# Nanobody mutants against a DUF4143 domain-containing protein

The target was a bacterial DUF4143 domain-containing protein, possibly a single domain of it. Its site combined helical surface with neighbouring strands and loops. The binder was a 116-residue nanobody. All structures and changes in binding were computed, and none was measured.

Target sequence: MDYASAEIDLILEFHGNEKWAIEIKHSSSPKISKGFYIASADIKPHQMFVVYSGSDQFSMGNDIKAISLMGLMHKIIEMDKD

Starting nanobody: QVQLVESGGGLVQPGGRLRLSCAASGFTSNNYIMQWYRQSPGTERELVAAIYPGSGFSDYGDSVKGRFTISRDNAKTTVYLEMNSLKPEDTATYYCSAIKTSSMYWGRGTQVTVSS

Here is the predicted structure of the unmutated complex.
């Protein structure tokens, strides 16, 4: 019934069917929600990001990267240049 | 059709303030990121600020952090850029942009000139 808990905040698609799944957190300590994991299993994105309020980019394991919103936007711009 | 319309640009003295608006229409949901870019003649377009309107989460480029504030209205269809402590180097055409799914949308821009 409550399917909203399994939704991904943002899904982007690029050339070559490259898909990114993005969760946006309002926190300096990023955490991966259960709903993000469930939805990502269905979508099978090539990259997974958790956007958080810190400035560092780092791996959270399971091919998920923590990144700032500005950092994410810069990566999107670089992808669009291909 | 998605449409982005900027307004609020103008001429202001150093130390002054301006508020830019970007009215978004044609979106069916809040699953997108809105941004402000700026560009001066002969330079590359610079990403200034970004916001996820769904939650209001926002971030800034280093050159404007602490001086500019990005926000949205209650309906989440208009995004603002409040610019304080303006400097001559802030002179540029400011563009609103949105990214949703696989498409990046752009407004036509609004001119901001900071000069004595």
């Amino acid at each position: 019934m409550d399917y909203a808990s399994a939704e991904i905040d943002l899904i982007l698609e690029f050339h070559g069917n490259e898909k990114w799944a993005i969760e946006i957190k309002h926190s300096s300590s990023p955490k991966i929600s259960k709903g993000f994991y469930i939805a990502s299993a269905d979508i099978k994105p090539h990259q997974m990001f958790v956007v958080y309020s810190g400035s560092d980019q780092f791996s959270m394991g399971n091919d998920i990267k923590a990144i700032s919103l500005m950092g994410l936007m810069h990566k999107i711009i670089e992808m669009d240049k291909d | 059709q998605v449409q982005l319309v900027e307004s609020g640009g103008g001429l202001v003295q150093p130390g002054g303030r301006l508020r830019l608006s970007c009215a978004a229409s044609g979106f069916t949901s809040n699953n997108y990121i809105m941004q402000w870019y700026r560009q001066s003649p002969g330079t590359e377009r610079e990403l200034v600020a970004a916001i996820y309107p769904g939650s209001g989460f926002s971030d800034y480029g280093d050159s404007v952090k602490g001086r500019f504030t990005i926000s949205r209205d209650n309906a989440k269809t208009t995004v603002y850029l409040e610019m304080n402590s303006l400097k001559p180097e802030d002179t540029a055409t400011y563009y609103c942009s949105a990214i949703k799914t696989s498409s990046m949308y752009w407004g036509r821009g609004t001119q901001v000139t900071v000069s004595s």

Numbering is sequential along each chain, not by an antibody scheme. All mutations were in the nanobody, and each mutant was made from and compared with the working design, the best so far.

1. The p.Ile33Leu + p.Ser58Met mutant underperformed badly in silico. In CDR1, Ile33 had rested against target Leu10, Leu69 and Met73, while Ser58 in CDR2 only grazed Leu69. The mutant could not be placed reliably, leaving the cause unknown.

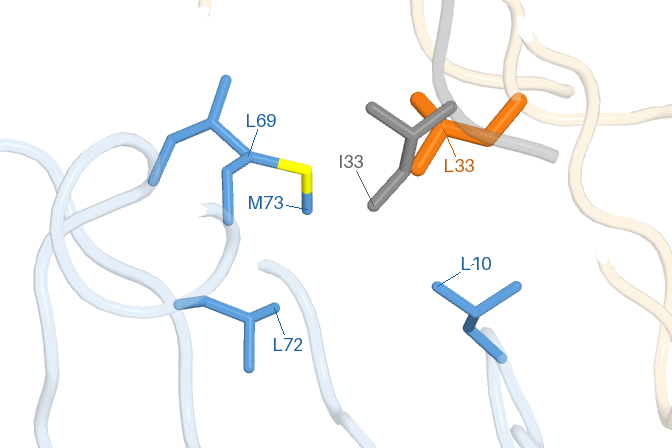
The p.Ile33Leu mutation beside target Leu10, Leu69 and Met73, with the old side chain gray, the new one orange and target residues blue. In every panel, a dashed line is a polar contact in that particular model; only those that persist from model to model count as bonds in the text.

2. With p.Tyr52Phe + p.Phe57Val + p.Ser58Thr, all in CDR2, binding was far less likely by the model. Phe52 kept target Ile24 and added Leu10, Ile22 and Leu69. The smaller Val57 retained target Ile24 and His26 but gave up Val51, Tyr52, Ser53 and Leu69, and Thr58 stayed peripheral. Nanobody Ile33 also lost target Leu69, and Ser102 lost Glu13, suggesting a shifted fit.

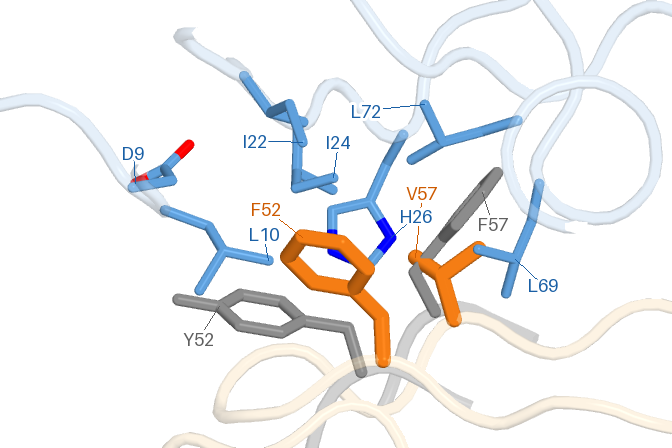
The p.Phe57Val and p.Tyr52Phe mutations with target Leu10, Ile22, Ile24, His26 and Leu69.

3. The combination p.Phe57Val + p.Ser58Asp + p.Met104Phe outperformed the starting nanobody in silico and became the working design. In CDR3, Met104 had only skimmed target Met73, whereas Phe104 lay against Met73, Ile76 and Asp80, plausibly covering more of the helix. Val57 again kept just target Ile24 and His26, and Asp58 remained marginal. Nanobody Tyr52 gained contact with target Asp9, and Ser55 a backbone hydrogen bond to His26. No mutation could be credited alone.

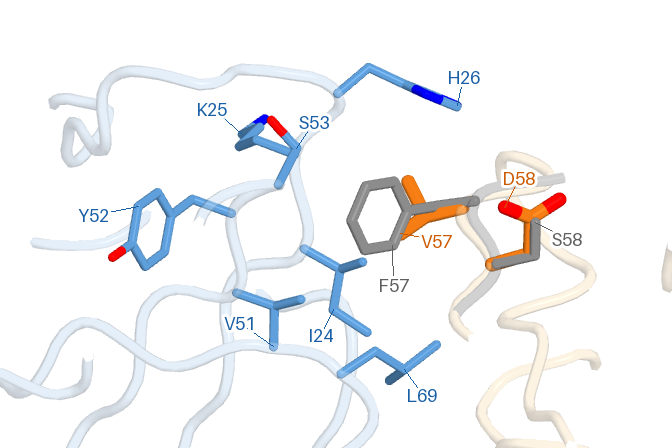
The p.Phe57Val and p.Ser58Asp mutations with target Ile24, His26, Val51, Tyr52, Ser53 and Leu69.

4. Introducing p.Ile33Val + p.Val57Tyr + p.Ser102Phe was predicted to destabilize the complex severely. No dependable binding mode emerged. Valine shortened the side chain facing target Leu10, Leu69 and Met73, tyrosine added bulk near Ile24 and His26, and phenylalanine removed the hydroxyl that had bonded to the Glu13 backbone. Any of these might have mattered.

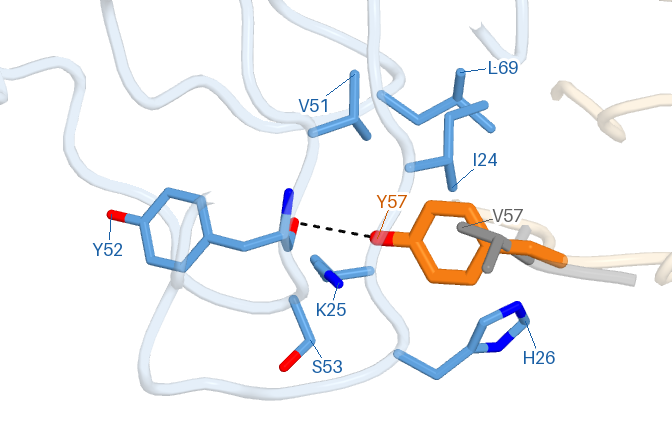
The p.Val57Tyr mutation with target Ile24, His26, Val51, Tyr52, Ser53 and Leu69.

5. The p.Tyr52Met + p.Asp58Glu + p.Asp59Arg mutant was much less likely to bind, by the model, and its orientation was unresolved. Nanobody Tyr52 had hydrogen-bonded to the backbone of target Asp9, and Asp59 to that of Leu69 and Met70. The latter pair begin a helix, where exposed amide groups suit a carboxylate and would probably suit arginine poorly.

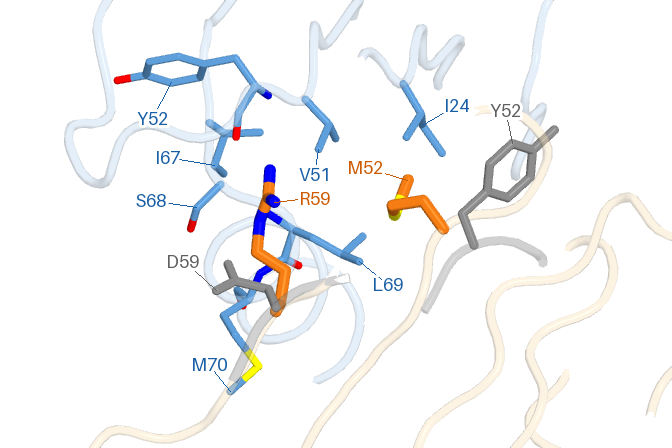
The p.Asp59Arg and p.Tyr52Met mutations, laid onto the earlier design's pose, with target Ile24, Leu69 and Met70.

6. For p.Asn31Arg + p.Asp58Thr, the model predicted a large destabilization and offered no reliable complex. Asn31 in CDR1 had only brushed target Asp9 and Leu10, and Asp58 had only brushed Leu69, so the old contacts did not explain the result.

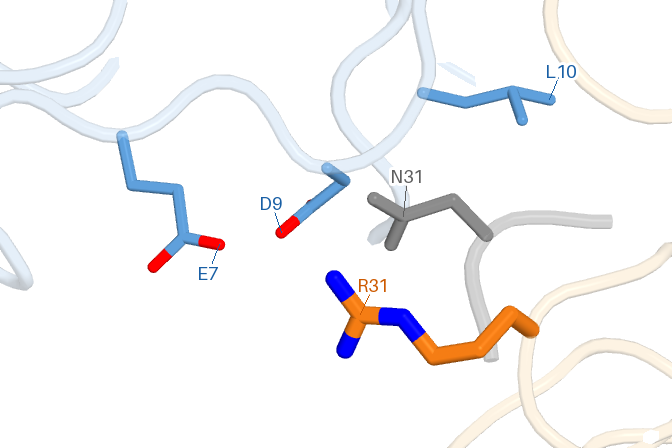
The p.Asn31Arg mutation with target Glu7, Asp9 and Leu10.

7. The mutant carrying p.Ser29Phe + p.Asn31Lys + p.Thr101Gln underperformed by a wide margin in silico. Ser29 had lacked a stable contact, and Asn31 was marginal. Thr101 in CDR3 had bonded to target Glu13 through main-chain atoms, which glutamine also has. With the placement uncertain, no cause was evident.

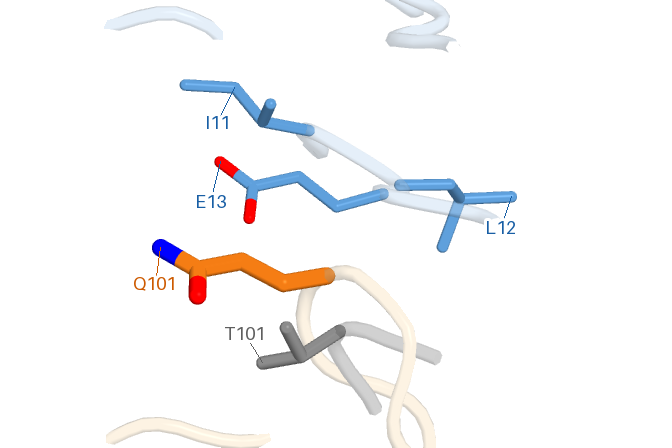
The p.Thr101Gln mutation with target Ile11, Leu12 and Glu13.

8. Adding p.Asn31Arg + p.Pro53Ile was predicted to stabilize the complex, and both mutations entered the working design. Unlike asparagine, Arg31 hydrogen-bonded to the backbone of target Ser5, Ala6 and Ile8 and leaned on Ala6. Its long side chain and guanidinium group suit the carbonyls exposed at a helix end. Position 53 in CDR2 made no lasting contact either way, although losing proline could have reshaped the loop. Arginine had fared poorly in mutant 6, so its companion mutation evidently mattered.

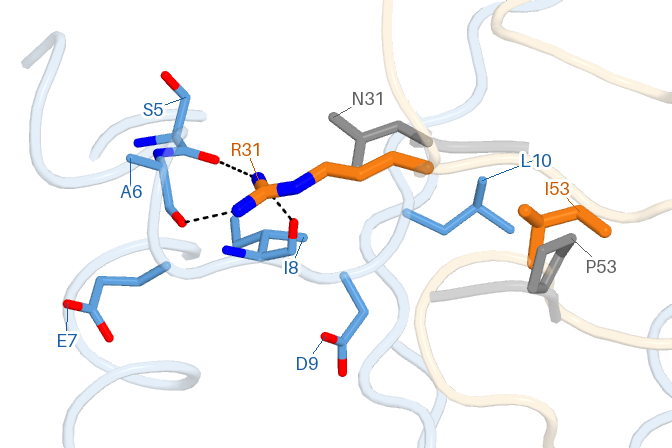
The p.Asn31Arg and p.Pro53Ile mutations with target Ser5, Ala6, Glu7 and Ile8.

9. The p.Ser29Phe + p.Ile99Leu mutant underperformed in silico. Phe29 found no stable partner, and Leu99 in CDR3 touched target Met73 and Ile76 as isoleucine had. Nanobody Thr101 lost its main-chain bond to target Glu13 while Ser102 gained a bond to that residue's backbone, perhaps reflecting a less favorable CDR3 position.

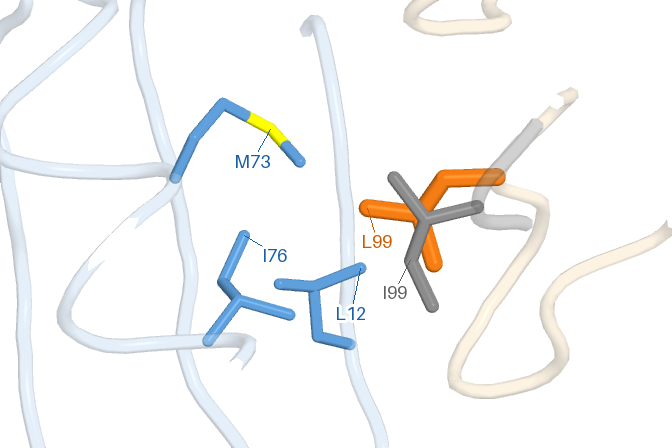
The p.Ile99Leu mutation with target Leu12, Met73 and Ile76.

10. With p.Tyr52Phe + p.Asp58Thr, predicted stability was essentially unchanged, and the working design was retained. Nanobody Phe52 lost the hydrogen bond to target Asp9 but still lay against Asp9 and Ile24, while Thr58 stayed at the fringe of Leu69. The ring therefore seemed more important than its hydroxyl in this background.

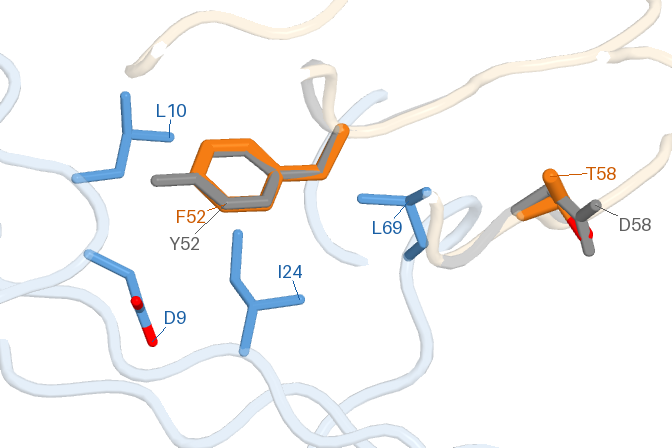
The p.Tyr52Phe and p.Asp58Thr mutations with target Asp9, Ile24 and Leu69.

11. The pair p.Asp59Phe + p.Ser102Ala made binding far less likely, by the model. Phe59 lost the backbone bond to target Met70 and settled against target Ile24, Val51, Tyr52 and Leu69. Ala102 met target Phe14 instead of Glu13. Among other shifts, framework residues Tyr37 and Leu47 left target Ile77 and Met73, respectively. New nonpolar contacts apparently did not compensate for the weakened hold on the helix.

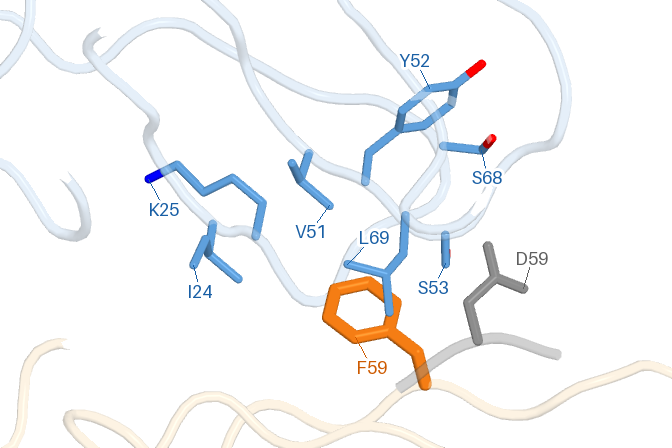
The p.Asp59Phe mutation with target Ile24, Val51, Tyr52 and Leu69.

12. Combining p.Ser29Phe + p.Asp58Thr + p.Ile99Leu was predicted to be strongly destabilizing, and no trustworthy complex formed. Only Thr58 distinguished this from mutant 9, so it appeared to deepen the loss, despite being tolerated in mutant 10. The faint contact of Asp58 with target Leu69 did not explain why.

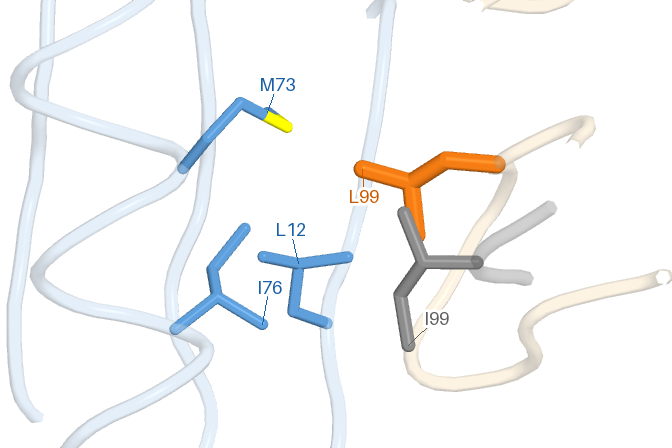
The p.Ile99Leu mutation with target Leu12, Met73 and Ile76.

13. The p.Arg31Gly + p.Asp59Ile + p.Ser102Tyr mutant greatly underperformed in silico. Gly31 forfeited the bonds to target Ser5, Ala6 and Ile8. Ile59 still touched target Leu69 and Met70 but could not hydrogen-bond through its side chain, and nanobody Tyr52 and Ser55 lost their bonds too. New bonds from Tyr102 and Thr101 to the backbone of target Ile11 seemed insufficient recompense.

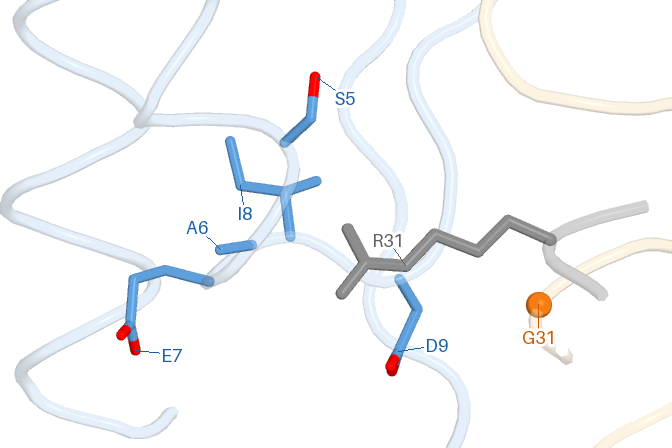
The p.Arg31Gly mutation with target Ser5, Ala6, Ile8 and Asp9.

14. A severe destabilization was predicted for p.Ile33Trp + p.Tyr52Ile. Trp33 kept the old partners and also reached target Ile22, Leu72 and Ile76, while Ile52 exchanged target Asp9 for Leu69. Nanobody Arg31 came away from target Ser5 and Ala6. The bulky indole may have displaced CDR1, although the lost ring at position 52 could also have contributed.

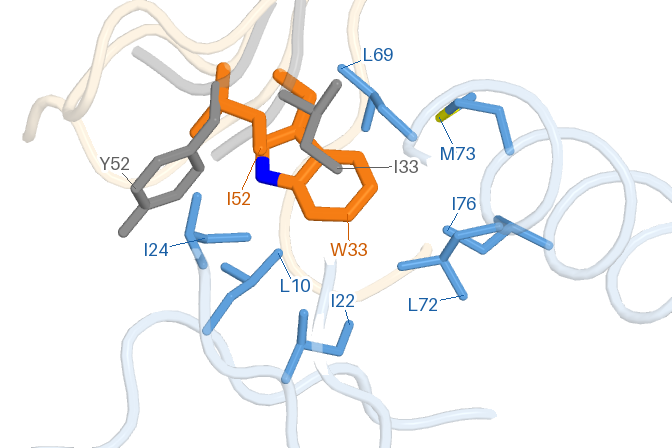
The p.Ile33Trp and p.Tyr52Ile mutations with target Leu10, Ile22, Ile24, Leu69, Leu72, Met73 and Ile76.

15. By the model, p.Arg31Trp + p.Ala50Val + p.Asp59Leu was much less likely to bind. It could not be positioned with confidence. The charged groups that had bonded to the target backbone around Ala6 and at Met70 were both gone, and valine may have crowded target Leu69, which Ala50 in CDR2 had touched.

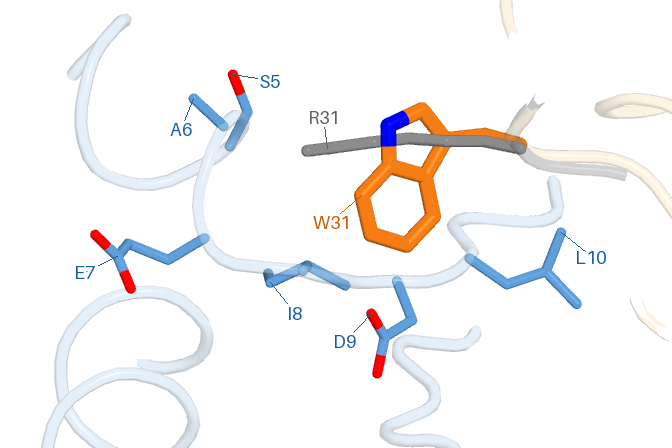
The p.Arg31Trp mutation, laid onto the earlier design's pose, with target Ser5, Ala6 and Ile8.

16. The p.Ile33His + p.Tyr52Glu mutant underperformed heavily in silico, with no settled binding mode. Histidine put polar atoms where isoleucine had faced target Leu10, Leu69 and Met73. Glutamate replaced a ring with negative charge near target Asp9 and Ile24. Both were plausible chemical mismatches.

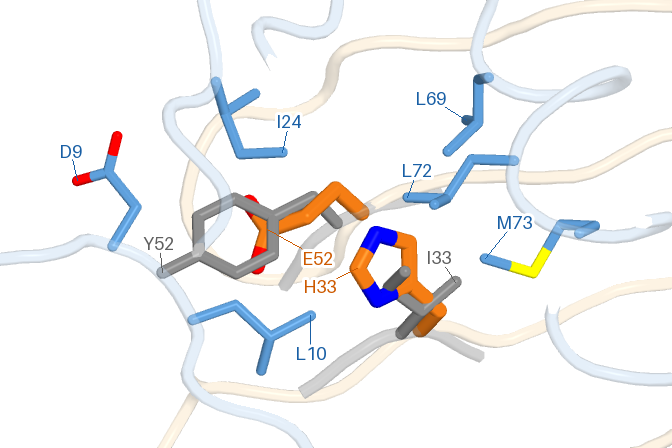
The p.Ile33His and p.Tyr52Glu mutations with target Asp9, Leu10, Ile24, Leu69 and Met73.

17. Together, p.Tyr32Trp + p.Ile33Gln + p.Asp58Glu were predicted to destabilize the complex greatly. Trp32 in CDR1 and Glu58 stayed as peripheral as their predecessors. Gln33 kept target Met73 but lost Leu10 and Leu69, consistent with an amide fitting this nonpolar patch poorly. Nanobody Arg31 also lost its bond to target Ile8, and Phe104 left Met73.

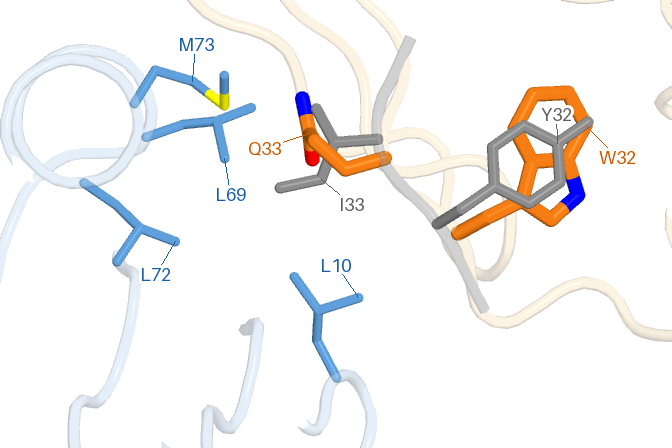
The p.Ile33Gln and p.Tyr32Trp mutations with target Leu10, Leu69 and Met73.

18. With p.Arg31Met + p.Ala50His + p.Tyr52Asp, the modelled likelihood of binding fell sharply, and no credible arrangement was found. Methionine could not donate arginine's hydrogen bonds, histidine added bulk beside target Leu69, and aspartate brought like charge toward target Asp9. Their effects could not be separated.

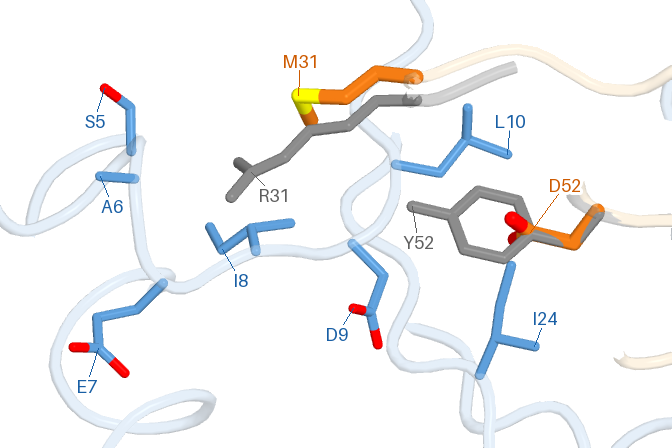
The p.Arg31Met and p.Tyr52Asp mutations, laid onto the earlier design's pose, with target Ser5, Ala6, Ile8, Asp9 and Ile24.

19. The p.Ile33Leu + p.Ile51Trp + p.Asp59Val mutant underperformed very markedly in silico. Leu33 kept only target Leu10, Trp51 in CDR2 remained marginal, and Val59 touched target Leu69 and Met70 without the backbone bond. Nanobody Ala50 moved from target Leu69 to Met73, Ile99 lost Met73, and Arg31 lost its bond to Ser5. Nonpolar character alone was apparently not enough.

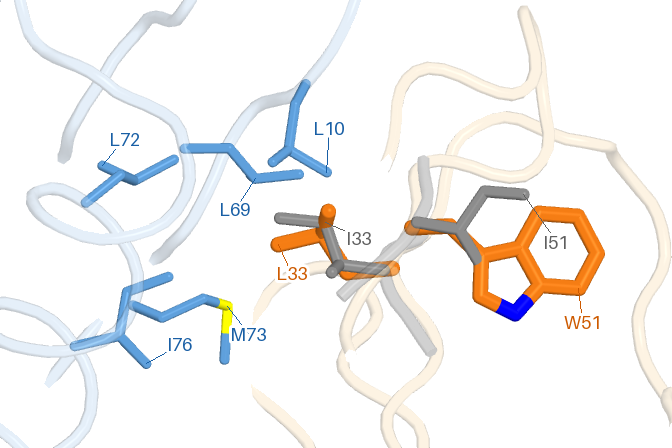
The p.Ile33Leu and p.Ile51Trp mutations with target Leu10, Leu69 and Met73.

The best design overall was mutant 8, which carried p.Asn31Arg + p.Pro53Ile + p.Phe57Val + p.Ser58Asp + p.Met104Phe. It far outperformed the starting nanobody in silico, and its interface was modelled with confidence.

Final nanobody: QVQLVESGGGLVQPGGRLRLSCAASGFTSNRYIMQWYRQSPGTERELVAAIYIGSGVDDYGDSVKGRFTISRDNAKTTVYLEMNSLKPEDTATYYCSAIKTSSFYWGRGTQVTVSS

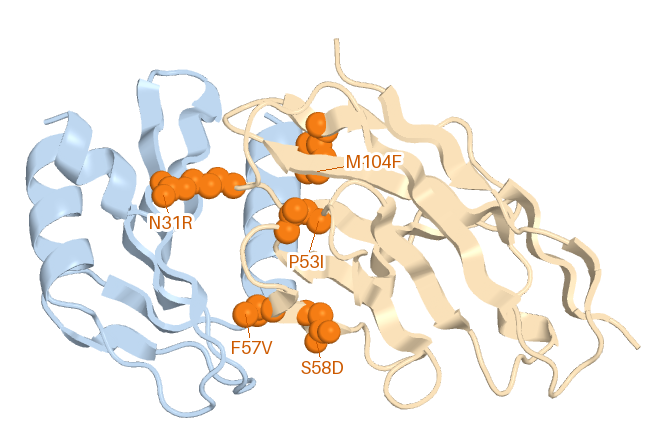
The whole final complex, with the target pale blue, the nanobody pale orange and side chains differing from the start as orange spheres.

The predictions favored a closely fitted nonpolar center. Nanobody Ile33 faced target Leu10, Leu69 and Met73, with a small Ala50 beside Leu69. Gln35, Tyr37, Leu47, Ile99 and aromatic Phe104 covered the target helix from Met70 to Asp80. In CDR2, a ring at position 52 suited target Asp9 and Ile24, and a compact Val57 sufficed against Ile24 and His26.

Around this center, the predictions favored hydrogen bonds to the target backbone: from nanobody Arg31 to Ser5, Ala6 and Ile8, from Asp59 to Met70, and from the Thr101 main chain to Glu13. They argued against replacing Ile33, Arg31 or Asp59, enlarging Ala50, or removing the ring at position 52, and extra contacts did not help when existing ones were displaced. Because every mutant combined mutations, these preferences remained inferences.